The surface our antibody covered is a run of helix and loop in which lysines sit close to aspartates and glutamates, with a small-residue loop of glycine, proline, alanine and serine between them. It belongs to a Retrotransposon Copia-like N-terminal domain-containing protein from Mesangiospermae, the flowering plants' largest group. So the target offered charge of both signs, some greasy helix side chains, and exposed backbone.

The binder was an antibody Fv, one heavy and one light variable domain, each numbered straight along its own chain. Everything here is computed: the complexes were modelled, and each effect was judged from the modelled binding interface, not measured. Whether any of these antibodies really binds is unknown.

The target sequence: MAMSGAKFEVVKFNGEGNFGLWQTRVKDLLAQQGILKALQSTKPASMEDEDWEELQQRATGTIRLCLADDIMYHVMDLTSPREIWSKLESQFMS
The starting antibody, heavy then light: VH: EVQLVQSGAEVKKPGASVKVSCKASGYTFTRYAMSWVRQAPGQRLEWMGYILPKSGKTKYNEKFTGRVTITRDTSASTAYMELSSLRSEDTAVYYCAREPNSSSSDYFDYEIYWGQGTLVTVSS VL: DIQMTQSPSSLSASVGDRVTITCRASQDIEEALNWYQQKPGKAPKLLLYYAKVLASGVPSRFSGSGSGTDYTLTISSLQPEDFATYFCQQDYDDSWTFGGGTKVEIK

Predicted structure:
Amino acid sequence: MAMSGAKFEVVKFNGEGNFGLWQTRVKDLLAQQGILKALQSTKPASMEDEDWEELQQRATGTIRLCLADDIMYHVMDLTSPREIWSKLESQFMS
Amino acid sequence: EVQLVQSGAEVKKPGASVKVSCKASGYTFTRYAMSWVRQAPGQRLEWMGYILPKSGKTKYNEKFTGRVTITRDTSASTAYMELSSLRSEDTAVYYCAREPNSSSSDYFDYEIYWGQGTLVTVSS
Amino acid sequence: DIQMTQSPSSLSASVGDRVTITCRASQDIEEALNWYQQKPGKAPKLLLYYAKVLASGVPSRFSGSGSGTDYTLTISSLQPEDFATYFCQQDYDDSWTFGGGTKVEIK
């Protein structure tokens, strides 16, 4: 199995600074991982349910790694990337 | 190595049907949706539909409603596209294309693999 | 149905030129956009996915940008092997829609 060896230094969002720029960088990361579709509100019909669940888990993990601890508490109970994304937008996008 | 090998060129008369095959190798056939796309001479690519090989579920472009049928044989790792009631404007190169699946073990390999194309000529 | 409008339909350029091709979607497609290169008699070849990510083995002179409805493919320094037709394609709603193509010809 090929190991995913690339390490990215991602500035964690701490509730301050430019939220829009942070969003752009996280979207770029999800695109690089090939999983940007995880942010769609509904499963693509061309994807099996099991694959969609795995995609959801991968994107959630990536988003969570981009959050400082105090922001993480705001989304801790959310299990879908779309829900996390929308919650952060509602709180931090002006 | 992913390969999609399509059946050979066909010449058909109007009103006939054609069935094009696409044999897949180098990957787990049931893990990836297979799309069919055609290109008439000098025209844009036109999506015809896809099949999910695991379930057999399909979706078709409404332009072709009632004329296109996409099937598969999982034991042969082969997808099929059948187009009926052929017209001269159906003359085109027909491609199968494997859609990416980001949840697979190949998540660093976001690729769309295409068959070599099958020329279908419809002439009176 | 998401429509893709591509421009220009053709252009003439010399080796070394910077080439820019644009693609507009009829609605926000959230960067679910692919770019393809196609040479006569050949299947399309994927160049970029998610608007700006280079596919495997694609030279870095190819780049993509855009968001929402407006997307751009740029070739920073045109090479002899780059004379081809280029297509954008949306992959947002499970029904692929392609642009009309841009033929890049030798001047």
């Amino acid at each position: 199995m090929a190991m995913s060896g690339a390490k990215f230094e991602v500035v964690k969002f701490n509730g301050e600074g430019n939220f829009g720029l942070w969003q752009t960088r996280v979207k770029d990361l999800l695109a690089q991982q090939g999983i940007l579709k995880a942010l769609q509100s509904t499963k693509p019909a061309s994807m099996e349910d099991e694959d969609w669940e795995e995609l959801q888990q991968r994107a959630t993990g990536t988003i969570r790694l981009c959050l400082a601890d105090d922001i993480m508490y705001h989304v801790m109970d959310l299990t879908s990337p779309r829900e996390i994304w929308s919650k952060l937008e509602s709180q931090f996008m002006s | 190595e992913v390969q999609l090998v399509q059946s050979g060129a066909e010449v058909k008369k109007p009103g006939a049907s054609v069935k094009v095959s696409c044999k897949a190798s180098g990957y787990t056939f049931t893990r990836y949706a297979m799309s069919w796309v055609r290109q008439a001479p000098g025209q844009r690519l036109e999506w015809m539909g896809y099949i999910l090989p695991k379930s057999g579920k399909t979706k078709y472009n409404e332009k072709f409603t009632g004329r296109v049928t996409i099937t598969r044989d999982t034991s042969a790792s082969t997808a099929y596209m059948e187009l009926s009631s052929l017209r001269s404007e159906d003359t085109a190169v027909y491609y199968c294309a494997r859609e990416p699946n980001s949840s697979s073990s190949d998540y660093f390999d976001y690729e769309i693999y295409w068959g070599q194309g099958t020329l279908v000529t419809v002439s009176s | 149905d998401i429509q893709m409008t591509q421009s220009p339909s053709s252009l003439s350029a010399s080796v070394g030129d910077r080439v820019t091709i644009t693609c507009r979607a009829s609605q926000d497609i959230e960067e679910a956009l692919n770019w393809y290169q196609q040479k006569p008699g050949k299947a399309p070849k994927l160049l970029l996915y998610y608007a700006k990510v280079l596919a495997s083995g694609v030279p870095s002179r190819f780049s993509g940008s855009g968001s929402g409805t407006d997307y751009t493919l740029t070739i920073s320094s045109l090479q002899p092997e780059d004379f081809a037709t280029y297509f954008c394609q949306q992959d947002y709603d499970d029904s692929w829609t392609f642009g009309g193509g841009t033929k890049v010809e030798i001047k």

In the starting model, the heavy chain lay over target residues Ala45 to Glu54 and reached Gly34 and Arg58. The light chain covered the helix from Lys27 to Lys37 and the loop beyond it. Mutations were tried on the current lead, which was replaced only when a mutant was predicted to be better.

The first mutant carried heavy p.Leu52Lys, in CDR-H2. It was predicted to be neutral, so the starting antibody stayed the current lead. Leu52 had packed against target Ser46 and Glu48. Lys52 kept Ser46, formed a salt bridge with Glu48 and hydrogen-bonded to the backbone of Ala45, but it also came near target Lys43. Attraction to the glutamate and repulsion from the lysine may have roughly cancelled.

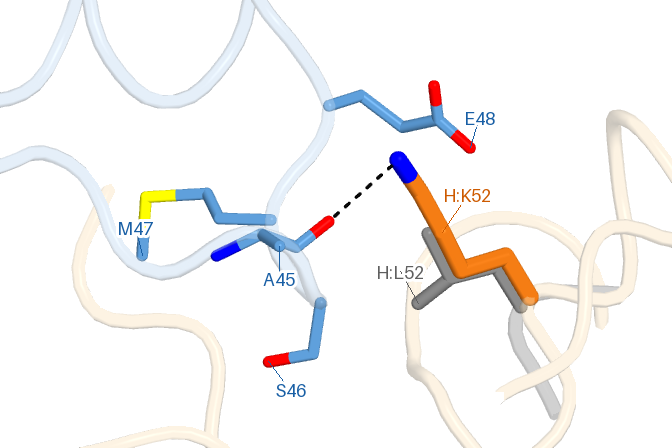
Heavy p.Leu52Lys beside target Ala45, Ser46, Met47 and Glu48, with the old side chain in gray, the new one in orange and target residues in blue. Here and below, any dashes link polar atoms that lie close in one sampled model; the discussion ignores those that don't recur across predictions.

Next came a double mutant, heavy p.Ser103Thr in CDR-H3 with light p.Glu30Met in CDR-L1. Predicted affinity was higher, and both mutations were carried forward. Heavy Ser103 had packed against target Asp51 and Glu54, and its backbone had bonded to Arg58. Thr103 gave up that backbone bond, hydrogen-bonded to Asp51 and packed against Glu54 and Leu55. Light Glu30 had made only slight contact with Leu36, whereas Met30 lay against Leu39 and Gln40. The added nonpolar surface on both chains may have helped, but the two contributions can't be separated.

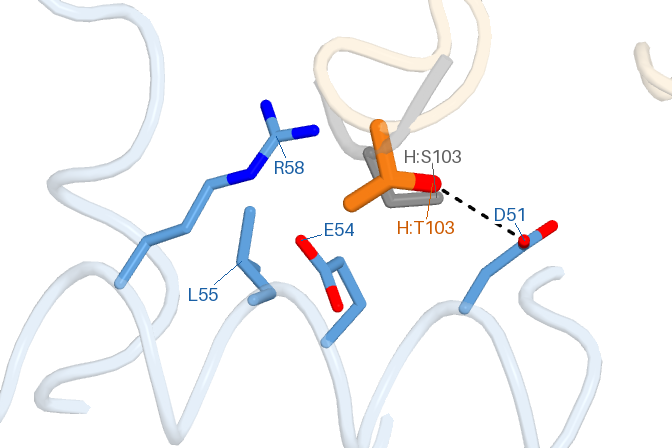
Heavy p.Ser103Thr beside target Asp51, Glu54, Leu55 and Arg58.

The third mutant was light p.Ala32Asp, also in CDR-L1. The calculation favored it, and it joined the current lead. Ala32 had offered little more than a brush with target Gln40. Asp32 formed a salt bridge with target Lys37 and a hydrogen bond with Gln40. A negative side chain facing a lysine is the likely reason, and here the mutation stood alone, so the gain is its own.

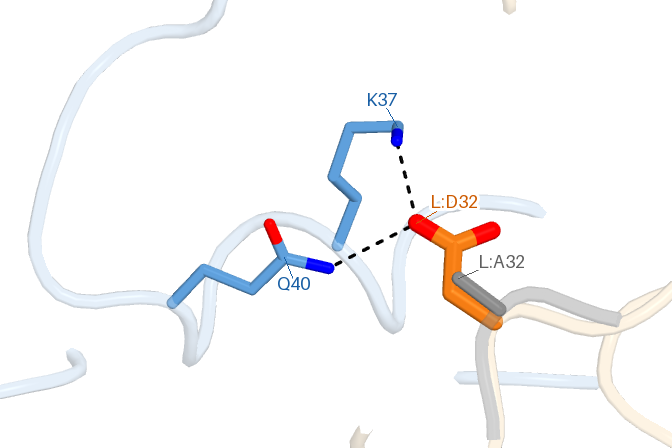
Light p.Ala32Asp beside target Lys37 and Gln40.

Then heavy p.Phe108Trp, in CDR-H3, was paired with light p.Tyr92His, in CDR-L3. Together they were expected to hurt, and the current lead was kept. Heavy Phe108 had lightly touched target Ser4 and Gly5; Trp108 packed against Met3 instead. Light Tyr92 had packed against Gln40, and His92 kept only a trace of that contact. The smaller ring's weaker hold on Gln40 may have contributed, though the pair doesn't tell us which mutation did the damage.

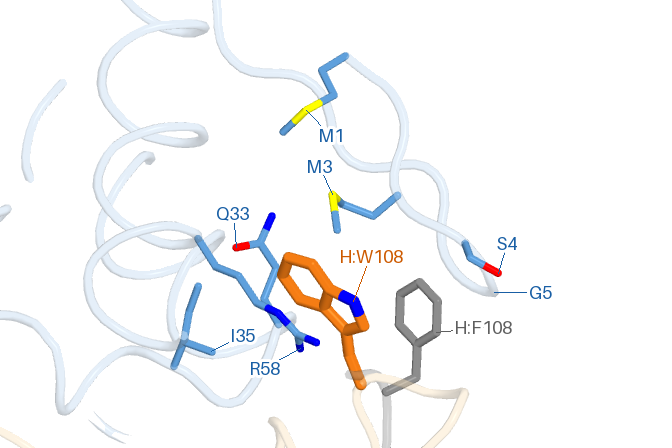
Heavy p.Phe108Trp beside target Met1, Met3, Ser4, Gly5, Gln33, Ile35 and Arg58.

Another pair followed: heavy p.Glu99Asp, in CDR-H3, and light p.Lys52Val, in CDR-L2. The predicted effect was negative, and neither was kept. Glu99 had hydrogen-bonded to target Ser46, a bond the shorter Asp99 lost. Light Lys52 had held target Asp28 in a salt bridge, which uncharged Val52 could not form. Heavy Ser102 also lost its bonds to Gly34 and Arg58. Lost polar contacts fit the result, but the blame can't be divided.

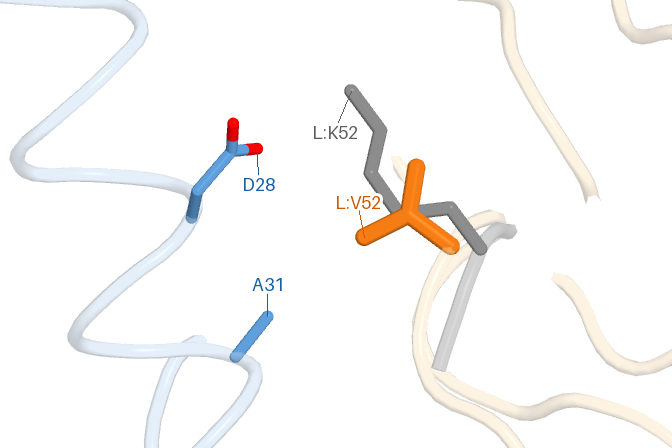
Light p.Lys52Val beside target Asp28 and Ala31.

Two light-chain tyrosines were changed together next, p.Tyr50Gln in CDR-L2 and p.Tyr92Met in CDR-L3. This mutant was predicted to be strongly deleterious, so both tyrosines stayed. Tyr50 had packed against target Ala31, Gly34, Leu36 and Lys37, and hydrogen-bonded to the backbone of Lys37. Tyr92 had packed against Gln40. Neither replacement settled into a reliably modelled position, so its new contacts can't be described. Losing two aromatic rings at once may explain the fall, without showing which mattered more.

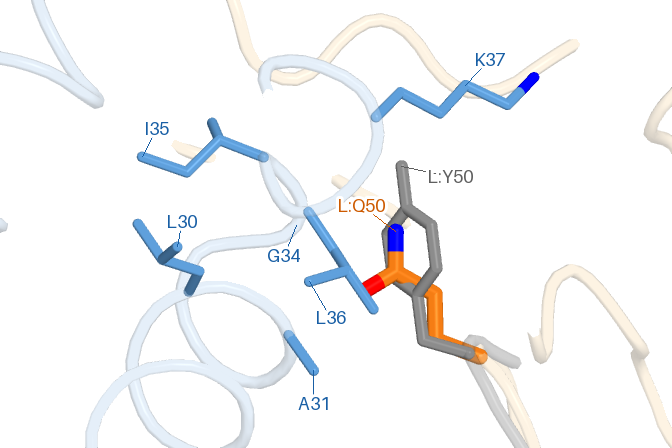
Light p.Tyr50Gln beside target Leu30, Ala31, Gly34, Ile35, Leu36 and Lys37.

Heavy p.Tyr107Phe, in CDR-H3, came alone. Its predicted effect was neutral, and the current lead did not change. Tyr107 had packed against target Arg58; Phe107 left it and made only light contact with Gln33. That suggests the Arg58 contact contributed little to the predicted affinity.

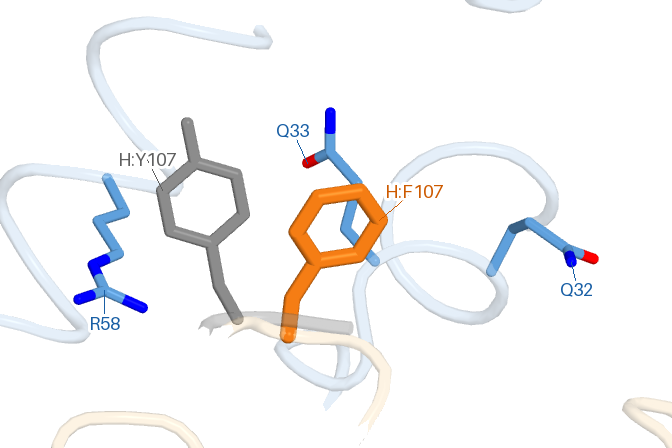
Heavy p.Tyr107Phe beside target Gln32, Gln33 and Arg58.

In CDR-H2, heavy p.Lys57Arg was tried. The calculation found no meaningful change, and Lys57 remained. Lys57 had just reached target Ala45. Arg57 hydrogen-bonded to the Ala45 backbone but lay near Lys43, and heavy Phe108 now packed against Met3. Both side chains are positive, and the new bond may have been offset by the nearby like charge.

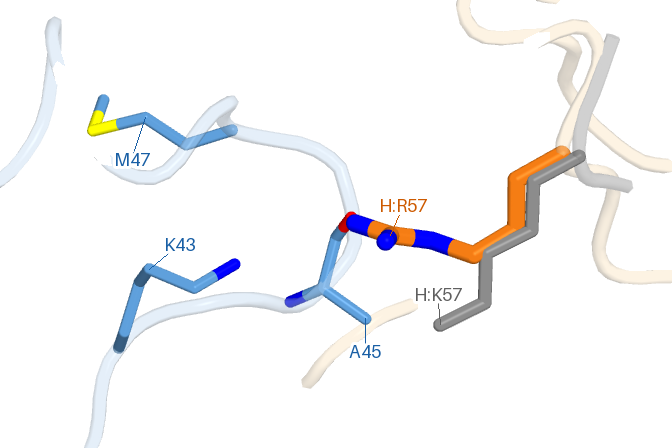
Heavy p.Lys57Arg beside target Lys43, Ala45 and Met47.

Back in CDR-H3, heavy p.Ser102Asp and p.Thr103Tyr were made together. Predicted affinity was much lower, and the current lead survived. Ser102 had bonded through its side chain to the backbone of Gly34 and through its own backbone to Arg58; Asp102 had no lasting contact with the target. Tyr103 lost Thr103's hydrogen bond to Asp51, yet packed against Ile35, Met47, Glu54 and Leu55. The extra packing apparently did not repay the lost hydrogen bonds, though the two mutations were never separated.

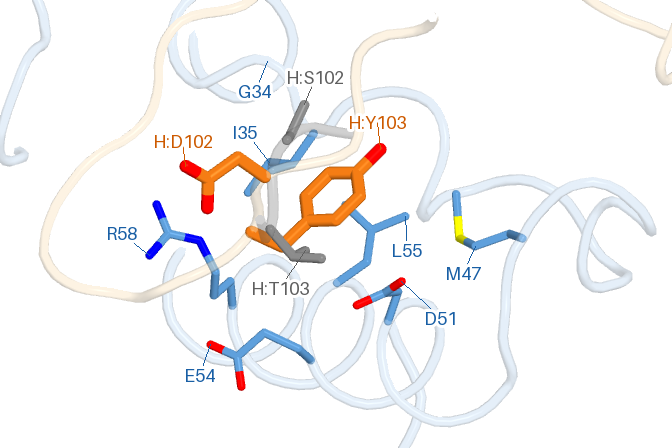
Heavy p.Ser102Asp and p.Thr103Tyr beside target Gly34, Ile35, Met47, Asp51, Glu54, Leu55 and Arg58.

Heavy p.Lys54Gln, in CDR-H2, removed a charge. It was predicted to be neutral, and Lys54 stayed in the current lead. Lys54 had made a salt bridge with target Glu50; Gln54 only grazed Glu48. By inference, that salt bridge added little, perhaps because its charges are also attractive to water.

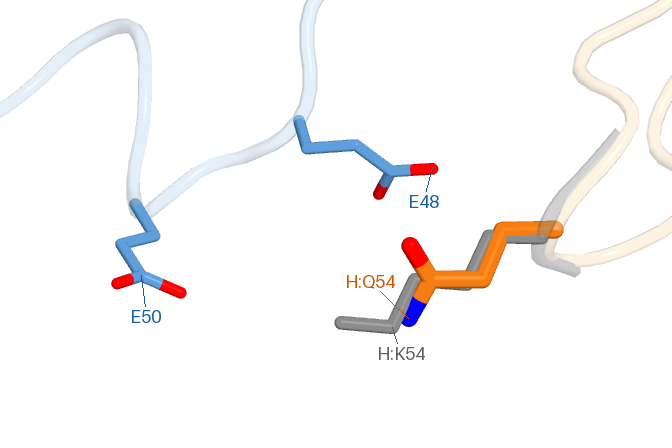
Heavy p.Lys54Gln beside target Glu48 and Glu50.

Light p.Lys52Pro returned to a position we had already seen, this time without a partner. It was disfavored by the calculation, and Lys52 was retained. The salt bridge with target Asp28 disappeared, leaving Pro52 in faint contact with the same residue. Loss of the positive charge is a reasonable explanation, and it fits the earlier valine mutant too.

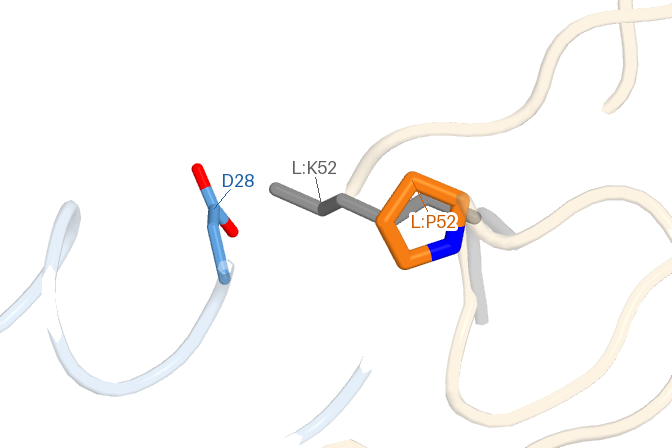
Light p.Lys52Pro beside target Asp28.

The next mutant combined heavy p.Arg31Phe, in CDR-H1, with light p.Asp32Gly, in CDR-L1. It was expected to hurt badly, so the current lead held. Arg31 had formed a salt bridge with target Asp51, while Phe31 made only marginal contact there. Gly32 lost the salt bridge to Lys37 and the hydrogen bond to Gln40. Heavy Asn101 and Ser102 lost hydrogen bonds as well. Removing two opposite-charge pairs is a likely cause, but their shares remain unknown.

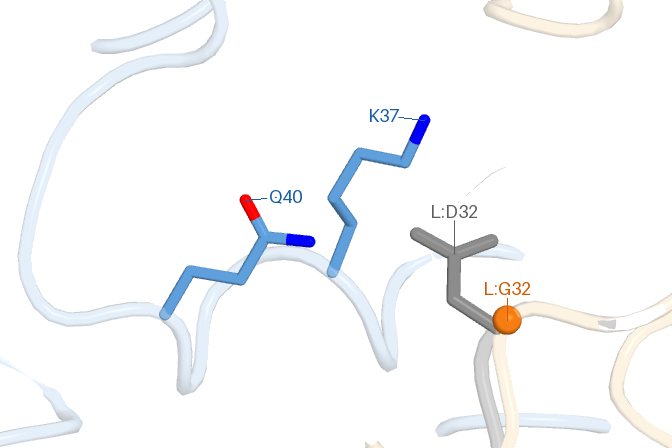
Light p.Asp32Gly beside target Lys37 and Gln40.

Light p.Glu31Gln, the neighboring CDR-L1 position, was neutral in the prediction. Glu31 was kept. Its salt bridge with target Lys27 vanished, and Gln31 packed against Leu36 instead. The new packing may have compensated for the lost charge pair.

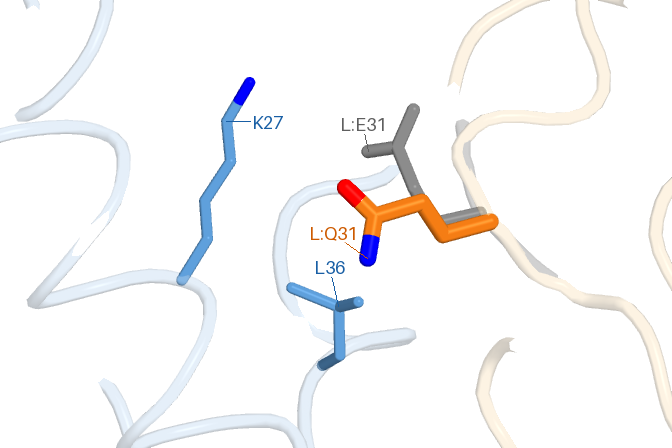
Light p.Glu31Gln beside target Lys27 and Leu36.

Heavy p.Leu52Tyr, in CDR-H2, was then joined with light p.Asp91Glu, in CDR-L3. The pair was predicted to be highly deleterious, and the current lead went on unchanged. Leu52 had packed against target Ser46; Tyr52 moved to Glu48. Asp91 had held Lys37 by a salt bridge and a backbone hydrogen bond, and Glu91 scarcely made contact. Glutamate has the same charge but is longer, so side-chain length may matter here. The pairing keeps that tentative.

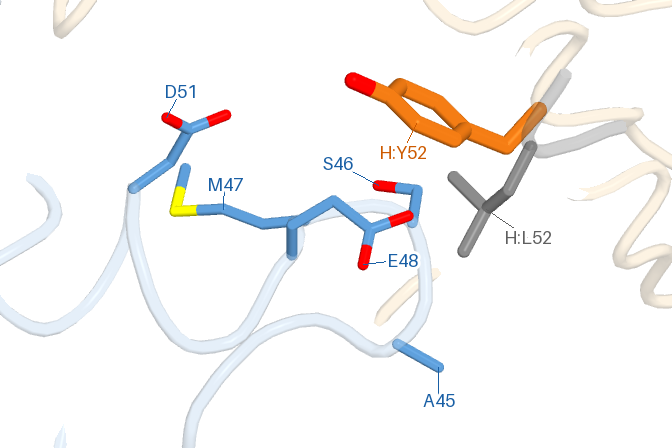
Heavy p.Leu52Tyr beside target Ala45, Ser46, Met47, Glu48 and Asp51.

Light p.Tyr49Val sat in the framework, just before CDR-L2. The predicted effect was negative, and Tyr49 stayed. Tyr49 had made slight contact with target Ala31, Gln32 and Gly34, and Val49 made none that lasted. Yet heavy Tyr50, Leu52 and Thr103 all gained contacts. On balance, the contacts don't explain this loss.

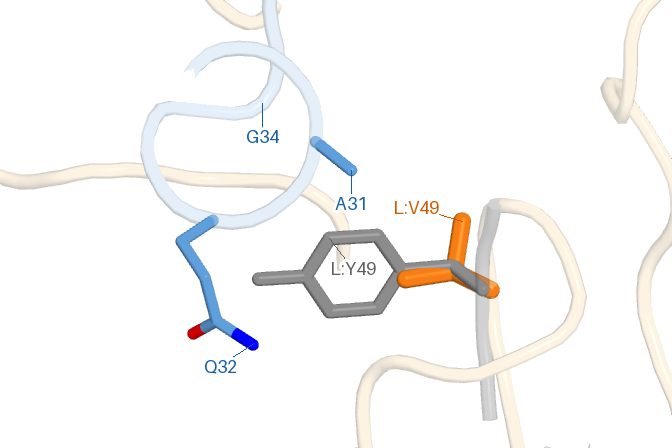
Light p.Tyr49Val beside target Ala31, Gln32 and Gly34.

Light p.Tyr50His tested that CDR-L2 tyrosine by itself. Predicted affinity dropped sharply, and Tyr50 was retained. His50 still packed against target Ala31, Gly34 and Leu36, but lost both its packing against Lys37 and its hydrogen bond to the Lys37 backbone. Nearby, light Asp32 packed against Lys37 and Tyr92 gained a backbone bond to Gln40, without rescuing the mutant. The smaller, more polar ring was probably a poorer fit.

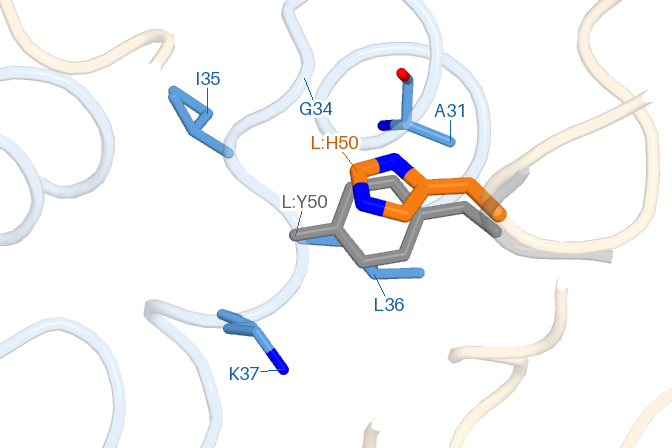
Light p.Tyr50His beside target Ala31, Gly34, Ile35, Leu36 and Lys37.

Heavy p.Tyr50Leu changed the CDR-H2 tyrosine, on the other chain. The calculation strongly favored it, and the mutation became part of the current lead. Tyr50 had packed against target Ser46 and hydrogen-bonded to its backbone. Leu50 gave up that bond and packed against both Ala45 and Ser46. Heavy Ala33 also met Ser46, and Leu52 reached Met47 and Glu48. A compact, nonpolar side chain may suit this small-residue loop better.

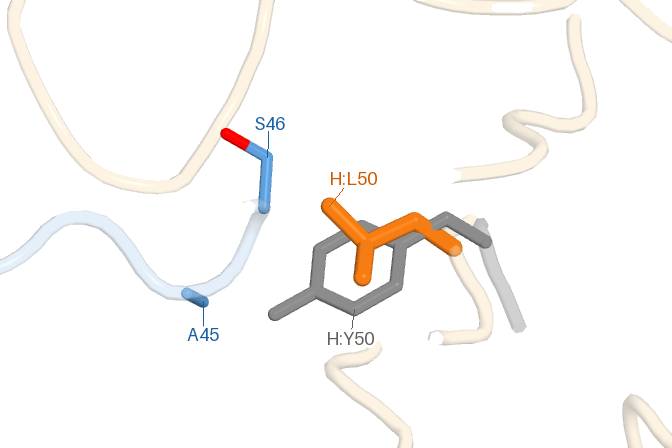
Heavy p.Tyr50Leu beside target Ala45 and Ser46.

That last mutant was the best overall, with a large predicted improvement over the starting antibody. It carried heavy p.Tyr50Leu and p.Ser103Thr, and light p.Glu30Met and p.Ala32Asp.

The final antibody, heavy then light: VH: EVQLVQSGAEVKKPGASVKVSCKASGYTFTRYAMSWVRQAPGQRLEWMGLILPKSGKTKYNEKFTGRVTITRDTSASTAYMELSSLRSEDTAVYYCAREPNSTSSDYFDYEIYWGQGTLVTVSS VL: DIQMTQSPSSLSASVGDRVTITCRASQDIMEDLNWYQQKPGKAPKLLLYYAKVLASGVPSRFSGSGSGTDYTLTISSLQPEDFATYFCQQDYDDSWTFGGGTKVEIK

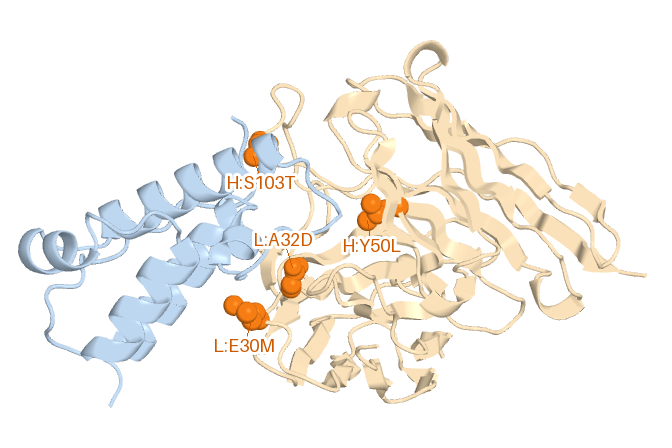
The whole final complex, with the target in pale blue, the antibody in pale orange and the side chains that differ from the start as orange spheres.

So what does this target want from a binder? Over Ala45 and Ser46, the predictions favor a compact, nonpolar residue at heavy 50, where leucine clearly beat tyrosine. Neighboring heavy 52 tolerated leucine or lysine; tyrosine there appeared only in a failing pair, so caution is enough.

Around Lys37, they favor an acid at light 32 and the full tyrosine at light 50. Histidine alone was costly at position 50, even with much of its packing intact. Aspartate at light 91 also looks worth keeping, though its replacement was tested only alongside another mutation. Facing Asp28, light 52 should stay lysine: both uncharged replacements came out worse, one of them alone.

In CDR-H3, the favored arrangement keeps serine at heavy 102 and threonine at 103, with their hydrogen bonds to Gly34, Arg58 and Asp51. Methionine at light 30 came in with that threonine, so its own value is unproven. Light Tyr49 is best left alone, even though its contacts don't say why.

Finally, don't count every salt bridge as essential. Losing the one at heavy 54 or light 31 was predicted to be neutral, while losing the one at light 52 was not. What the predictions favor is charge matched to Lys37 and Asp28, a snug nonpolar fit over Ala45 and Ser46, and caution about trading established hydrogen bonds for bulk.